# Editing a nanobody against a MerR family regulator

The target is the MerR HTH family regulatory protein of Desulfofustis glycolicus, possibly a single domain of it: MKRYELIVDERRLLTIEELGRLVDVHPDLLQRFVVYGLIDPEIDKPCLLFADRAIVRIRKIQRLRGDLGLNLAGCGVVLDLLDRIDDLEREIHYLRSVF

The starting nanobody, numbered sequentially along its chain: QVQLVESGGGLVQAGGSLRLSCAASGRTFRIRSTGWFRQAQGKEREFVATINLSDGSTYYTNSVKGRFTISRDDATNTVYLQMNSLKPEDTAIYYCAASTSERGGGVSFGRYANYWGQGTQVTVSS

Structure prediction before any mutation:
């Protein structure tokens, strides 16, 4: 049986099919998440492999779609804004630790 | 603002070893991943290795697996590339790059790398 574990810590990478089973999302939809830039693979050849942190991100995407009715482009905008908020919070913590 | 300074490049005989260093300064708390790219004359820049600074996971391009090791020293904000069993094909300018994004591990690192060093030449003679 093929294991999609690579390099030093191979136990943490998931195929798109394994990921789909874990988050209950069809692989075709996950492929669209990749195309829309909502999730990123760790390895792309010979096939797409993902770190387990993608599970949390996919669940967030699905909540945005279900709770707010966002299309994939809308999910992208919201996720970008949340990332920006995280960056700003880190800057604030840094500034407080220096001054 | 983050600044990256590479060092350790040079001329080495095939089969030899070099260790490249990438020292980060400035707002280093923003850095999530650090990695190395290389560009041989006349070729496109290619990914070599990356390390995620949160969990320590590493990824390598196939041509360097088993020969190169990326590592870090958090006390000095420095990432290293230990290059063993060097081949003439490894001759290139090696660039250190850093990403401040939670995204972009592994092969996706280059899409999110937003700080780059000036590069250091590595030449492997036959």
């Amino acid at each position: 049986m093929k294991r999609y574990e690579l390099i030093v810590d191979e136990r943490r990478l998931l195929t798109i099919e394994e990921l789909g089973r874990l988050v209950d999302v069809h692989p075709d939809l996950l492929q669209r998440f990749v195309v829309y830039g909502l999730i990123d693979p760790e390895i792309d050849k010979p096939c797409l492999l993902f770190a387990d942190r993608a599970i949390v991100r996919i669940r967030k995407i699905q909540r945005l779609r279900g709770d707010l009715g966002l299309n994939l482009a809308g999910c992208g905008v919201v996720l970008d804004l949340l990332d920006r908020i995280d960056d700003l919070e880190r800057e604030i913590h840094y500034l407080r630790s220096v001054f | 603002q983050v600044q990256l300074v590479e060092s350790g490049g040079g001329l080495v005989q095939a089969g030899g070893s070099l260790r490249l260093s990438c020292a980060a300064s400035g707002r280093t708390f923003r850095i999530r991943s650090t990695g190395w790219f290389r560009q041989a004359q006349g070729k496109e820049r290619e990914f070599v290795a990356t390390i995620n600074l949160s969990d320590g996971s590493t990824y390598y391009t196939n041509s360097v697996k088993g020969r190169f090791t990326i590592s870090r020293d958090d006390a000095t904000n420095t990432v290293y590339l230990q290059m063993n069993s060097l081949k003439p094909e490894d001759t290139a300018i090696y660039y250190c790059a850093a990403s401040t994004s939670e995204r972009g591990g592994g092969v996706s690192f280059g899409r999110y790398a937003n700080y780059w060093g000036q590069g250091t030449q590595v030449t492997v003679s036959s």

Every structure and outcome described here is a prediction from computation, not a measurement.

## Variant 1

What does tyrosine in place of Arg32, in the binder's CDR1, do?

Result: The variant ranks far worse than the baseline, the best design so far, which here is the starting nanobody. Arg32 lies against the target's Arg90 despite their shared positive charge. Tyrosine removes that pairing, yet no reliable complex is predicted, so the arginine may contribute useful packing.

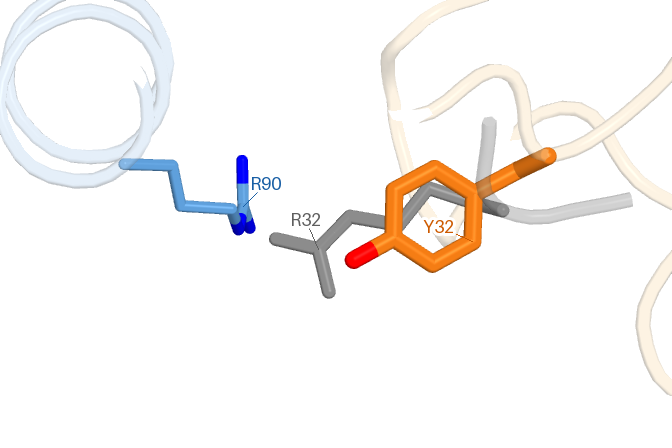
Tyrosine in place of Arg32 beside the target's Arg90, with the old side chain gray, the new one orange and target residues blue. These views use one predicted model apiece and draw its polar contacts as dashes; the discussion ignores those that don't recur across predictions.

## Variant 2

How does threonine in place of Ser101, in CDR3, fare?

Result: It is superior by the score and becomes the baseline. Neither residue touches the target steadily, and the binder's Gly106 loses a backbone hydrogen bond to the target's Glu42. The contacts do not explain the gain, though branched threonine might restrain the loop.

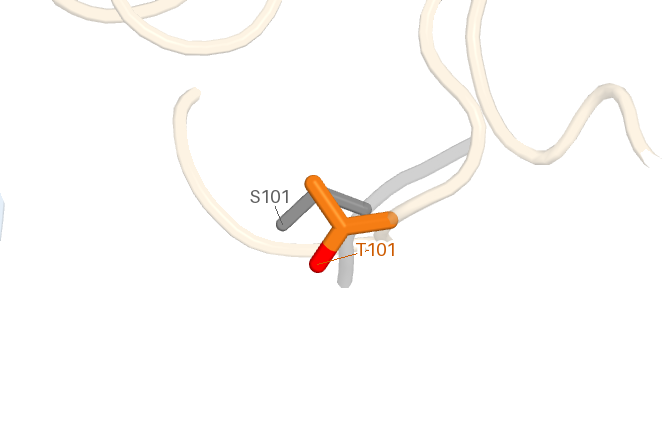
Threonine in place of Ser101, with no target residue near enough to draw.

## Variant 3

What follows from arginine in place of Glu102, in CDR3?

Result: The design ranks far worse. Glu102 only grazes the target's Arg53, and after the charge reversal the binder has no dependable placement. An extra positive charge may be hard to accommodate there in this baseline.

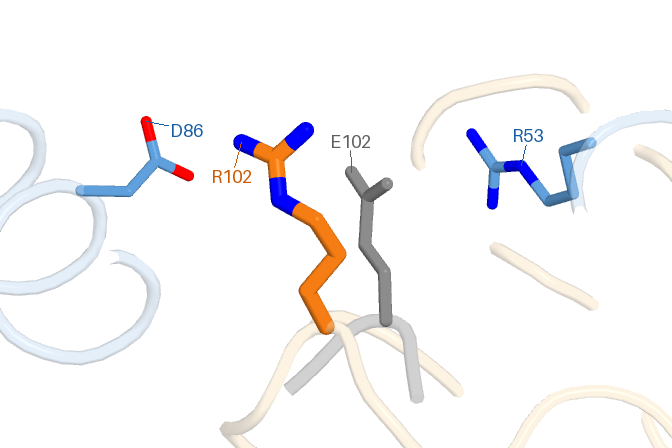
Arginine in place of Glu102, laid onto the earlier pose, with the target's Arg53 and Asp86.

## Variant 4

What about arginine in place of both Glu102 and Tyr112, in CDR3?

Result: The pair is greatly inferior by the score. In the baseline, Tyr112 rests on the target's Asp40 and hydrogen-bonds to it. Arginine could complement that acid, but the predicted complex is uncertain, as it is with Arg102 alone.

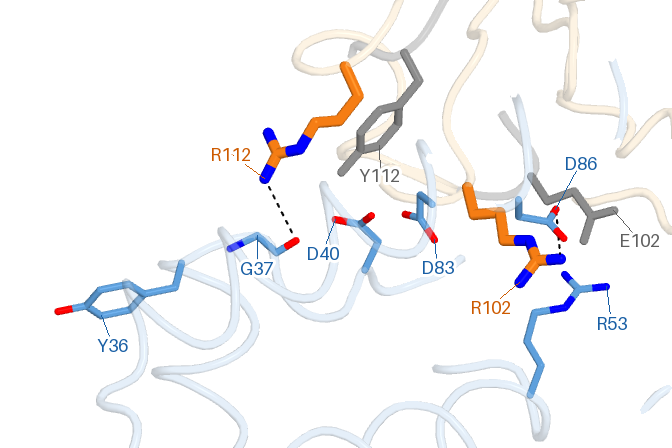
Arginine in place of Glu102 and Tyr112, with target residues including Gly37, Asp40, Arg53 and Asp86.

## Variant 5

How does tyrosine in place of Arg32 combine with arginine in place of Glu102?

Result: The combination ranks worse, though less severely than either edit alone. The binder shifts: Tyr32 has no steady contact, Arg102 brushes the target's Arg53 and Asp86, and Gly106 regains its bond to the target's Glu42. Removing one arginine may make another easier to tolerate.

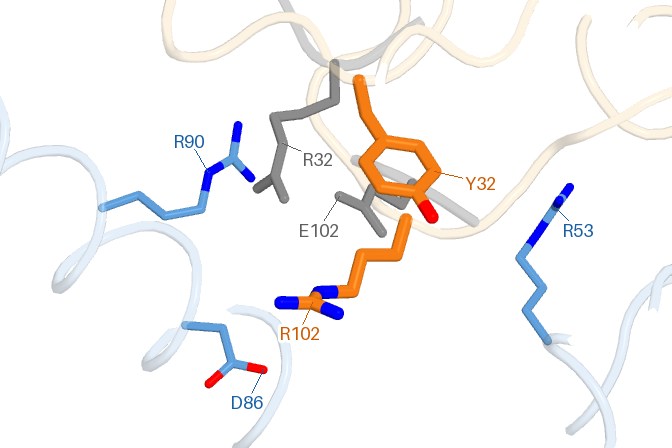
Tyrosine in place of Arg32 and arginine in place of Glu102, with the target's Arg53, Asp86 and Arg90.

## Variant 6

What happens with leucine in place of Phe29, phenylalanine in place of Tyr59 and proline in place of Arg103, one edit in each CDR?

Result: The ranking is far worse, with no trustworthy pose. In the baseline, Phe29 covers the target's Glu91 and Tyr94, and Tyr59 its Leu13 and Glu42. Arg103 forms a salt bridge with the target's Asp40 and a hydrogen bond to its Gly37 backbone. Proline can supply neither, making it a plausible but unproven cause.

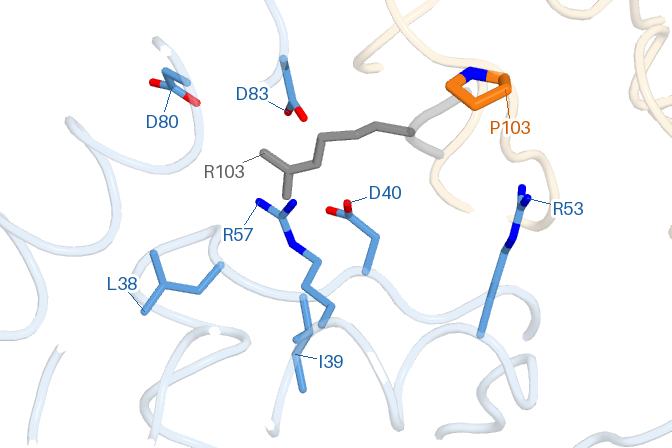
Proline in place of Arg103, laid onto the earlier pose, with target residues including Asp40, Arg57 and Asp80.

## Variant 7

What does arginine in place of Tyr112 do alone?

Result: It is inferior by the score. The tyrosine's hydrogen bond and packing with the target's Asp40 give way to a salt bridge with that residue and a hydrogen bond to the neighbouring Gly37 backbone. These look favorable, so the contacts leave the decline unexplained.

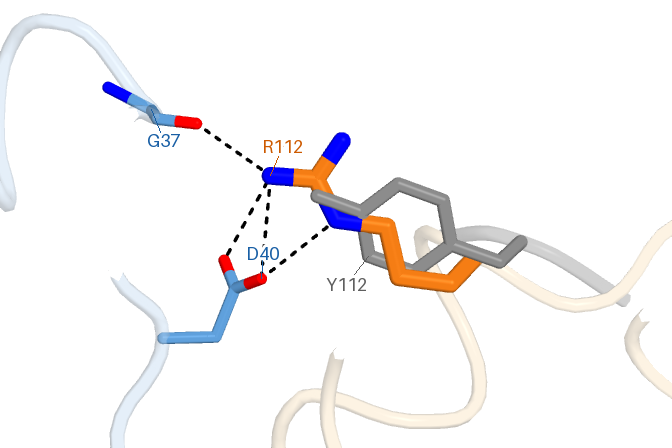
Arginine in place of Tyr112, with the target's Gly37 and Asp40.

## Variant 8

How do glutamate in place of Arg32 and glutamine in place of Ser54, in CDR2, perform?

Result: They rank far worse. Glutamate could in principle attract the target's Arg90, and Ser54 has no steady contact to lose, yet no reliable complex emerges. The effects of the two edits cannot be separated.

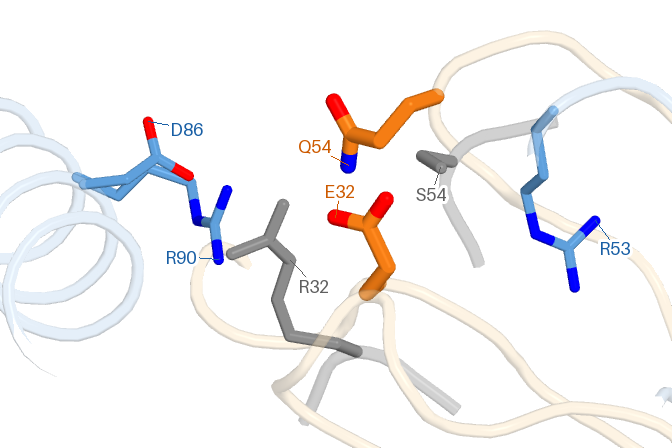
Glutamate in place of Arg32 and glutamine in place of Ser54, with the target's Arg53, Asp86 and Arg90.

## Variant 9

What comes of leucine in place of both Arg30, in CDR1, and Phe109, in CDR3?

Result: This variant ranks better, and both edits join the baseline. Arg30 skims the target's Asp87, whereas Leu30 skims its Glu91; position 109 has no steady contact either way. Gly106 recovers its bond to the target's Glu42, while Ser108's packing and Arg111's salt bridge with the target's Asp40 disappear. This mixed exchange offers no clear reason for the improvement.

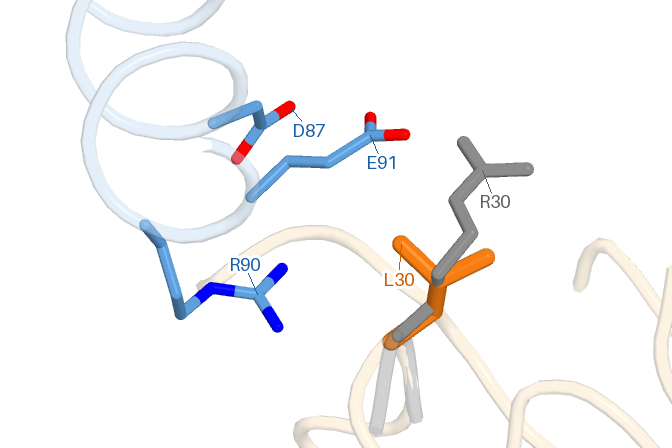
Leucine in place of Arg30, with the target's Asp87, Arg90 and Glu91.

## Variant 10

What is the effect of histidine in place of Arg32, glutamine in place of Glu102 and leucine in place of Ser108, in CDR3?

Result: By the score, the design is far inferior. His32 hydrogen-bonds to the target's Asp87, Gln102 to its Asp83, Asp86 and Asp87, and the binder's Asp55 pairs with the target's Arg53. But the pose moves, and Leu108, lying against the target's Asp40, lacks serine's bond to the Pro41 backbone. The binder's Phe47, Thr100 and Arg103 also lose contacts with the target's Ile43, Arg90 and Gly37, respectively. The new bonds apparently cannot offset these losses.

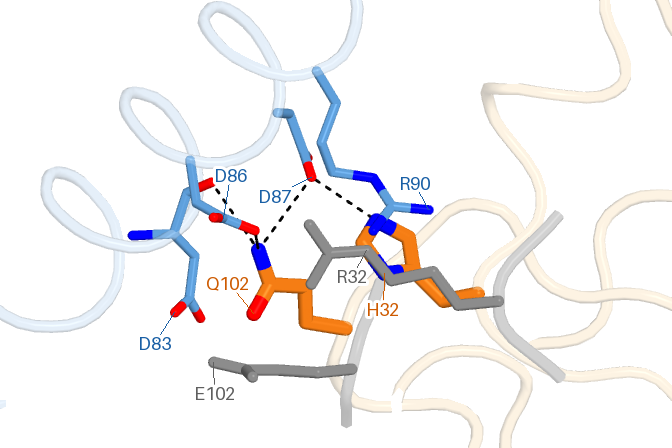
Histidine in place of Arg32 and glutamine in place of Glu102, with the target's Asp83, Asp86, Asp87 and Arg90.

## Variant 11

What about threonine in place of both Ser57, in CDR2, and Glu102, with leucine in place of Gly106, in CDR3?

Result: The variant ranks far worse and has no dependable pose. Ser57 and Glu102 contribute little direct contact, whereas Gly106 bonds through its backbone to the target's Glu42. Leucine may crowd or reshape the loop there, but it is not tested alone.

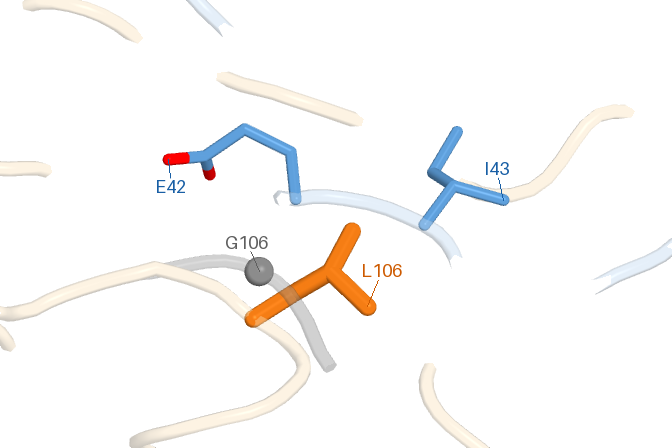
Leucine in place of Gly106, with the target's Glu42 and Ile43.

## Variant 12

How does alanine in place of Gly105, in CDR3, work with arginine in place of Tyr112?

Result: The pair is superior by the score and is carried forward. Ala105 settles against the target's Glu42, which glycine only grazes, and Arg112 again engages the target's Asp40 and Gly37. Ser108 and Arg111 recover their Asp40 contacts, and Arg103 adds a bond to the target's Leu38 backbone, although Gly106 loses its Glu42 bond. Alanine may help seat the loop, but the baseline has also changed since variant 7, so the credit is uncertain.

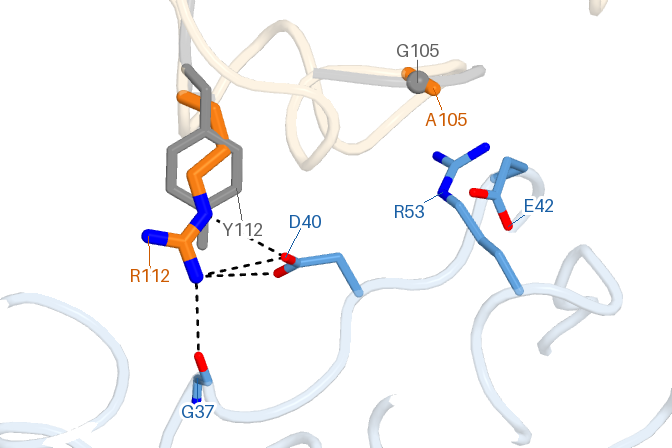
Alanine in place of Gly105 and arginine in place of Tyr112, with the target's Gly37, Asp40, Glu42 and Arg53.

## Variant 13

On this baseline, what do tyrosine in place of Arg32 and arginine in place of Glu102 do?

Result: The ranking is about level, and the baseline stays. Tyr32 lies against the target's Arg90 and hydrogen-bonds to it, as does the backbone of Phe29. Arg102 forms a salt bridge with the target's Asp86 but brings positive charge near Arg90, and Arg103 loses a salt bridge with the target's Asp80. Gains and costs seem to cancel.

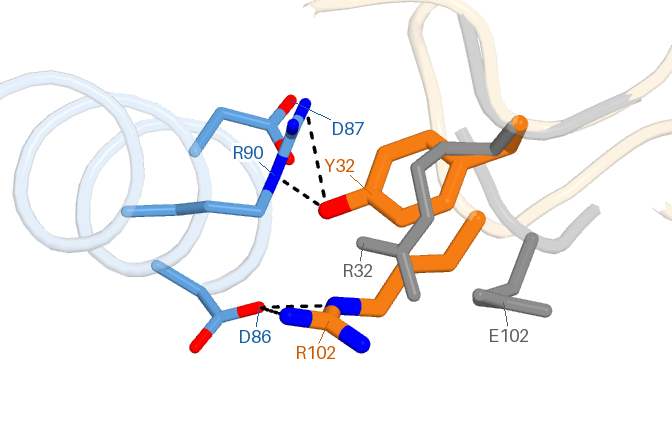
Tyrosine in place of Arg32 and arginine in place of Glu102, with the target's Asp86, Asp87 and Arg90.

## Variant 14

What follows from tyrosine in place of Phe29, alanine in place of Asn52, in CDR2, and isoleucine in place of Ser108?

Result: The design ranks far worse, and its placement is unreliable. Tyrosine enlarges the ring beside the target's Glu91 and Tyr94, while alanine replaces a residue that just reaches its Arg53. Isoleucine removes the hydroxyl from a serine that bonds to the target's Pro41 backbone. That echoes variant 10, though neither isolates position 108.

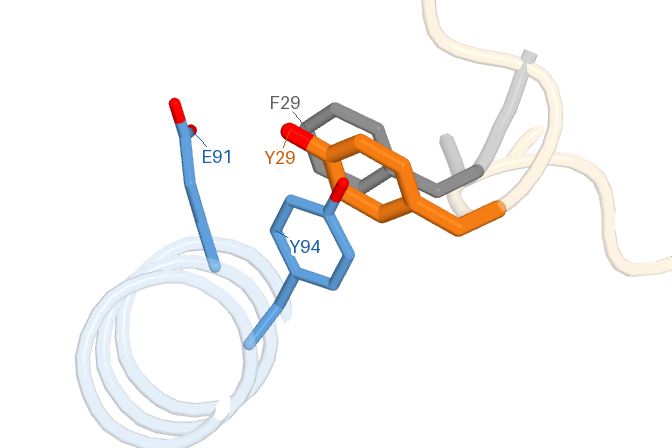
Tyrosine in place of Phe29, with the target's Glu91 and Tyr94.

## Variant 15

How does tyrosine in place of Arg32 fare alone on this baseline?

Result: It is inferior by the score. Tyr32 makes only glancing contact with the target's Arg90, and Phe29 comes away from the target's Glu91. The comparison with variant 13 suggests that Arg102 compensates for the cost of this tyrosine.

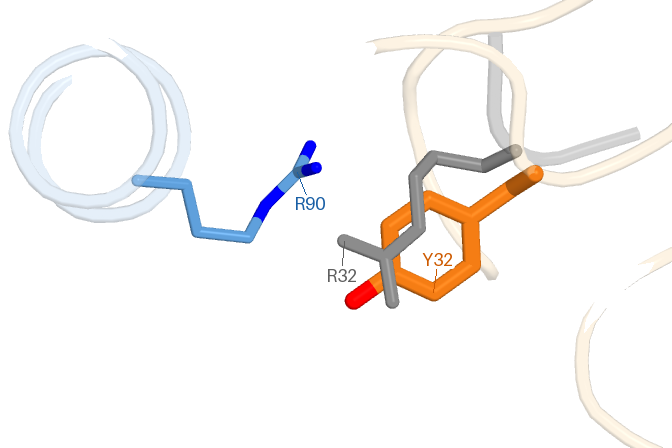
Tyrosine in place of Arg32, with the target's Arg90.

## Variant 16

What happens in CDR3 with serine in place of Thr101, lysine in place of Arg103 and arginine in place of Gly106?

Result: The three together rank far worse, with no credible complex. Serine undoes an earlier gain, and arginine adds bulk beside the target's Glu42. Baseline Arg103 bonds to the target's Gly37 and Leu38 backbones and pairs with its Asp40 and Asp80. Lysine keeps the charge but probably cannot reach so many partners. Any of these edits could contribute.

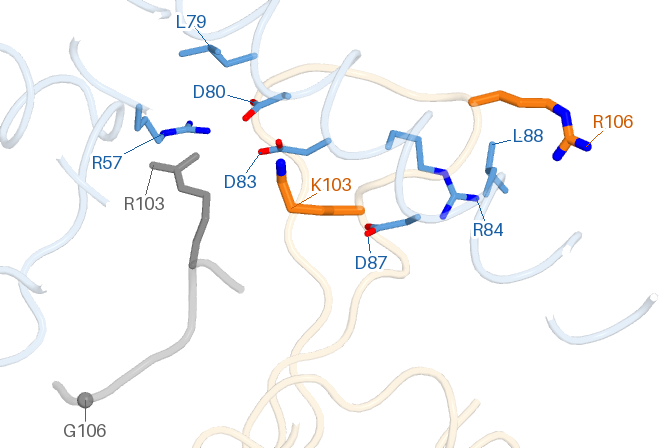
Lysine in place of Arg103 and arginine in place of Gly106, laid onto the earlier pose, with target residues including Arg57, Asp80 and Asp83.

## Variant 17

What about alanine in place of Phe29, tyrosine in place of Arg32 and arginine in place of Glu102?

Result: This combination ranks better and becomes the baseline. Only Ala29 distinguishes it from variant 13, so that edit tips the balance in this setting. Alanine keeps contact with the target's Tyr94 but not Glu91, and may let CDR1 settle differently: Arg27 now rests on Tyr94, and the Leu30 backbone bonds to the target's Arg90.

Arg102 pairs with the target's Asp86 and lies along Arg90. Tyr32 brushes the target's Arg53, which gains a salt bridge with the binder's Asp55, while Arg103 gives up packing and pairing with the target's Arg57 and Asp80, respectively.

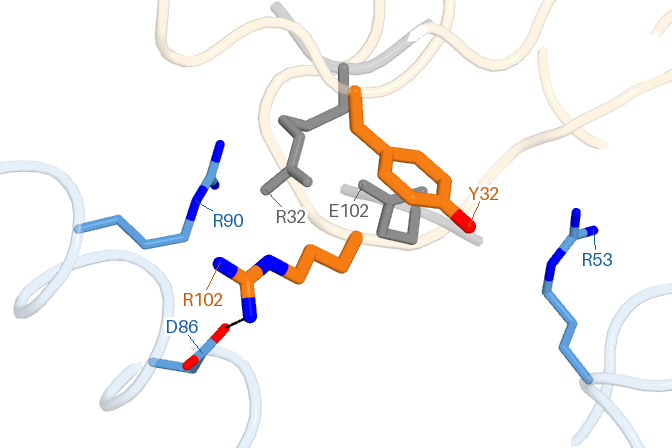
Tyrosine in place of Arg32 and arginine in place of Glu102, with the target's Arg53, Asp86 and Arg90.

## Variant 18

What do threonine in place of Gly106 and serine in place of Arg111, in CDR3, do?

Result: They are greatly inferior by the score, leaving no reliable pose. Gly106 only skims the target's Glu42, and Arg111 its Gly37 and Asp40, so lost contacts explain little. A change in loop shape or charge may be responsible.

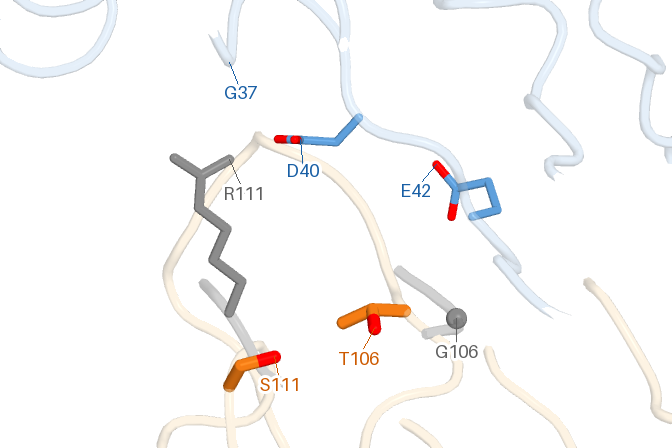
Threonine in place of Gly106 and serine in place of Arg111, with the target's Gly37, Asp40 and Glu42.

## The best design

Variant 17 is the best overall, ranking far better than the start with a confidently predicted interface. It carries Ala29, Leu30, Tyr32, Thr101, Arg102, Ala105, Leu109 and Arg112.

Its sequence is: QVQLVESGGGLVQAGGSLRLSCAASGRTALIYSTGWFRQAQGKEREFVATINLSDGSTYYTNSVKGRFTISRDDATNTVYLQMNSLKPEDTAIYYCAASTTRRGAGVSLGRRANYWGQGTQVTVSS

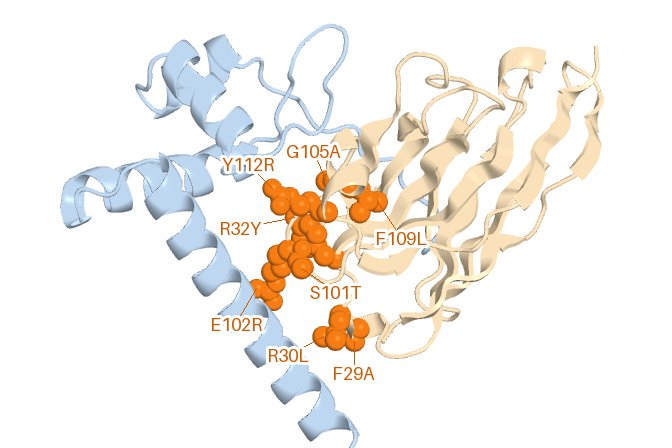
The whole complex, with the target pale blue, the binder pale orange and side chains that differ from the start as orange spheres.

## What this target wants from a binder

At the target's loop from Gly37 to Asp44, the predictions favor a CDR3 that offers positive charge and hydrogen bonds. The binder's Arg103 and Arg112 both engage Asp40 and the Gly37 backbone, small polar Ser108 bonds to Pro41, and Val107 pairs backbone to backbone with Glu42 while covering Ile43 and Asp44. The binder's aromatic Phe47 and Tyr59 add packing on the target's Ile43 and Leu13, and its Lys65 and Asp55 complement the target's Glu10 and Arg53.

Along the target's helix from Asp86 to Leu95, they favor a small residue at binder position 29 beside Tyr94, with Leu30 and Thr101 packing against the helix. Arg27 and Arg102 meet the acidic Glu91 and Asp86, while the backbones of Leu30 and Thr100 bond to Arg90.

The predictions discourage replacing the binder's Arg103, enlarging Gly106 or putting a bulky hydrophobic residue at 108, although each is tested only alongside other edits. They also discourage adopting Tyr32, Arg102 or Arg112 in isolation: each ranks worse alone on an earlier baseline, yet all three belong to the best design.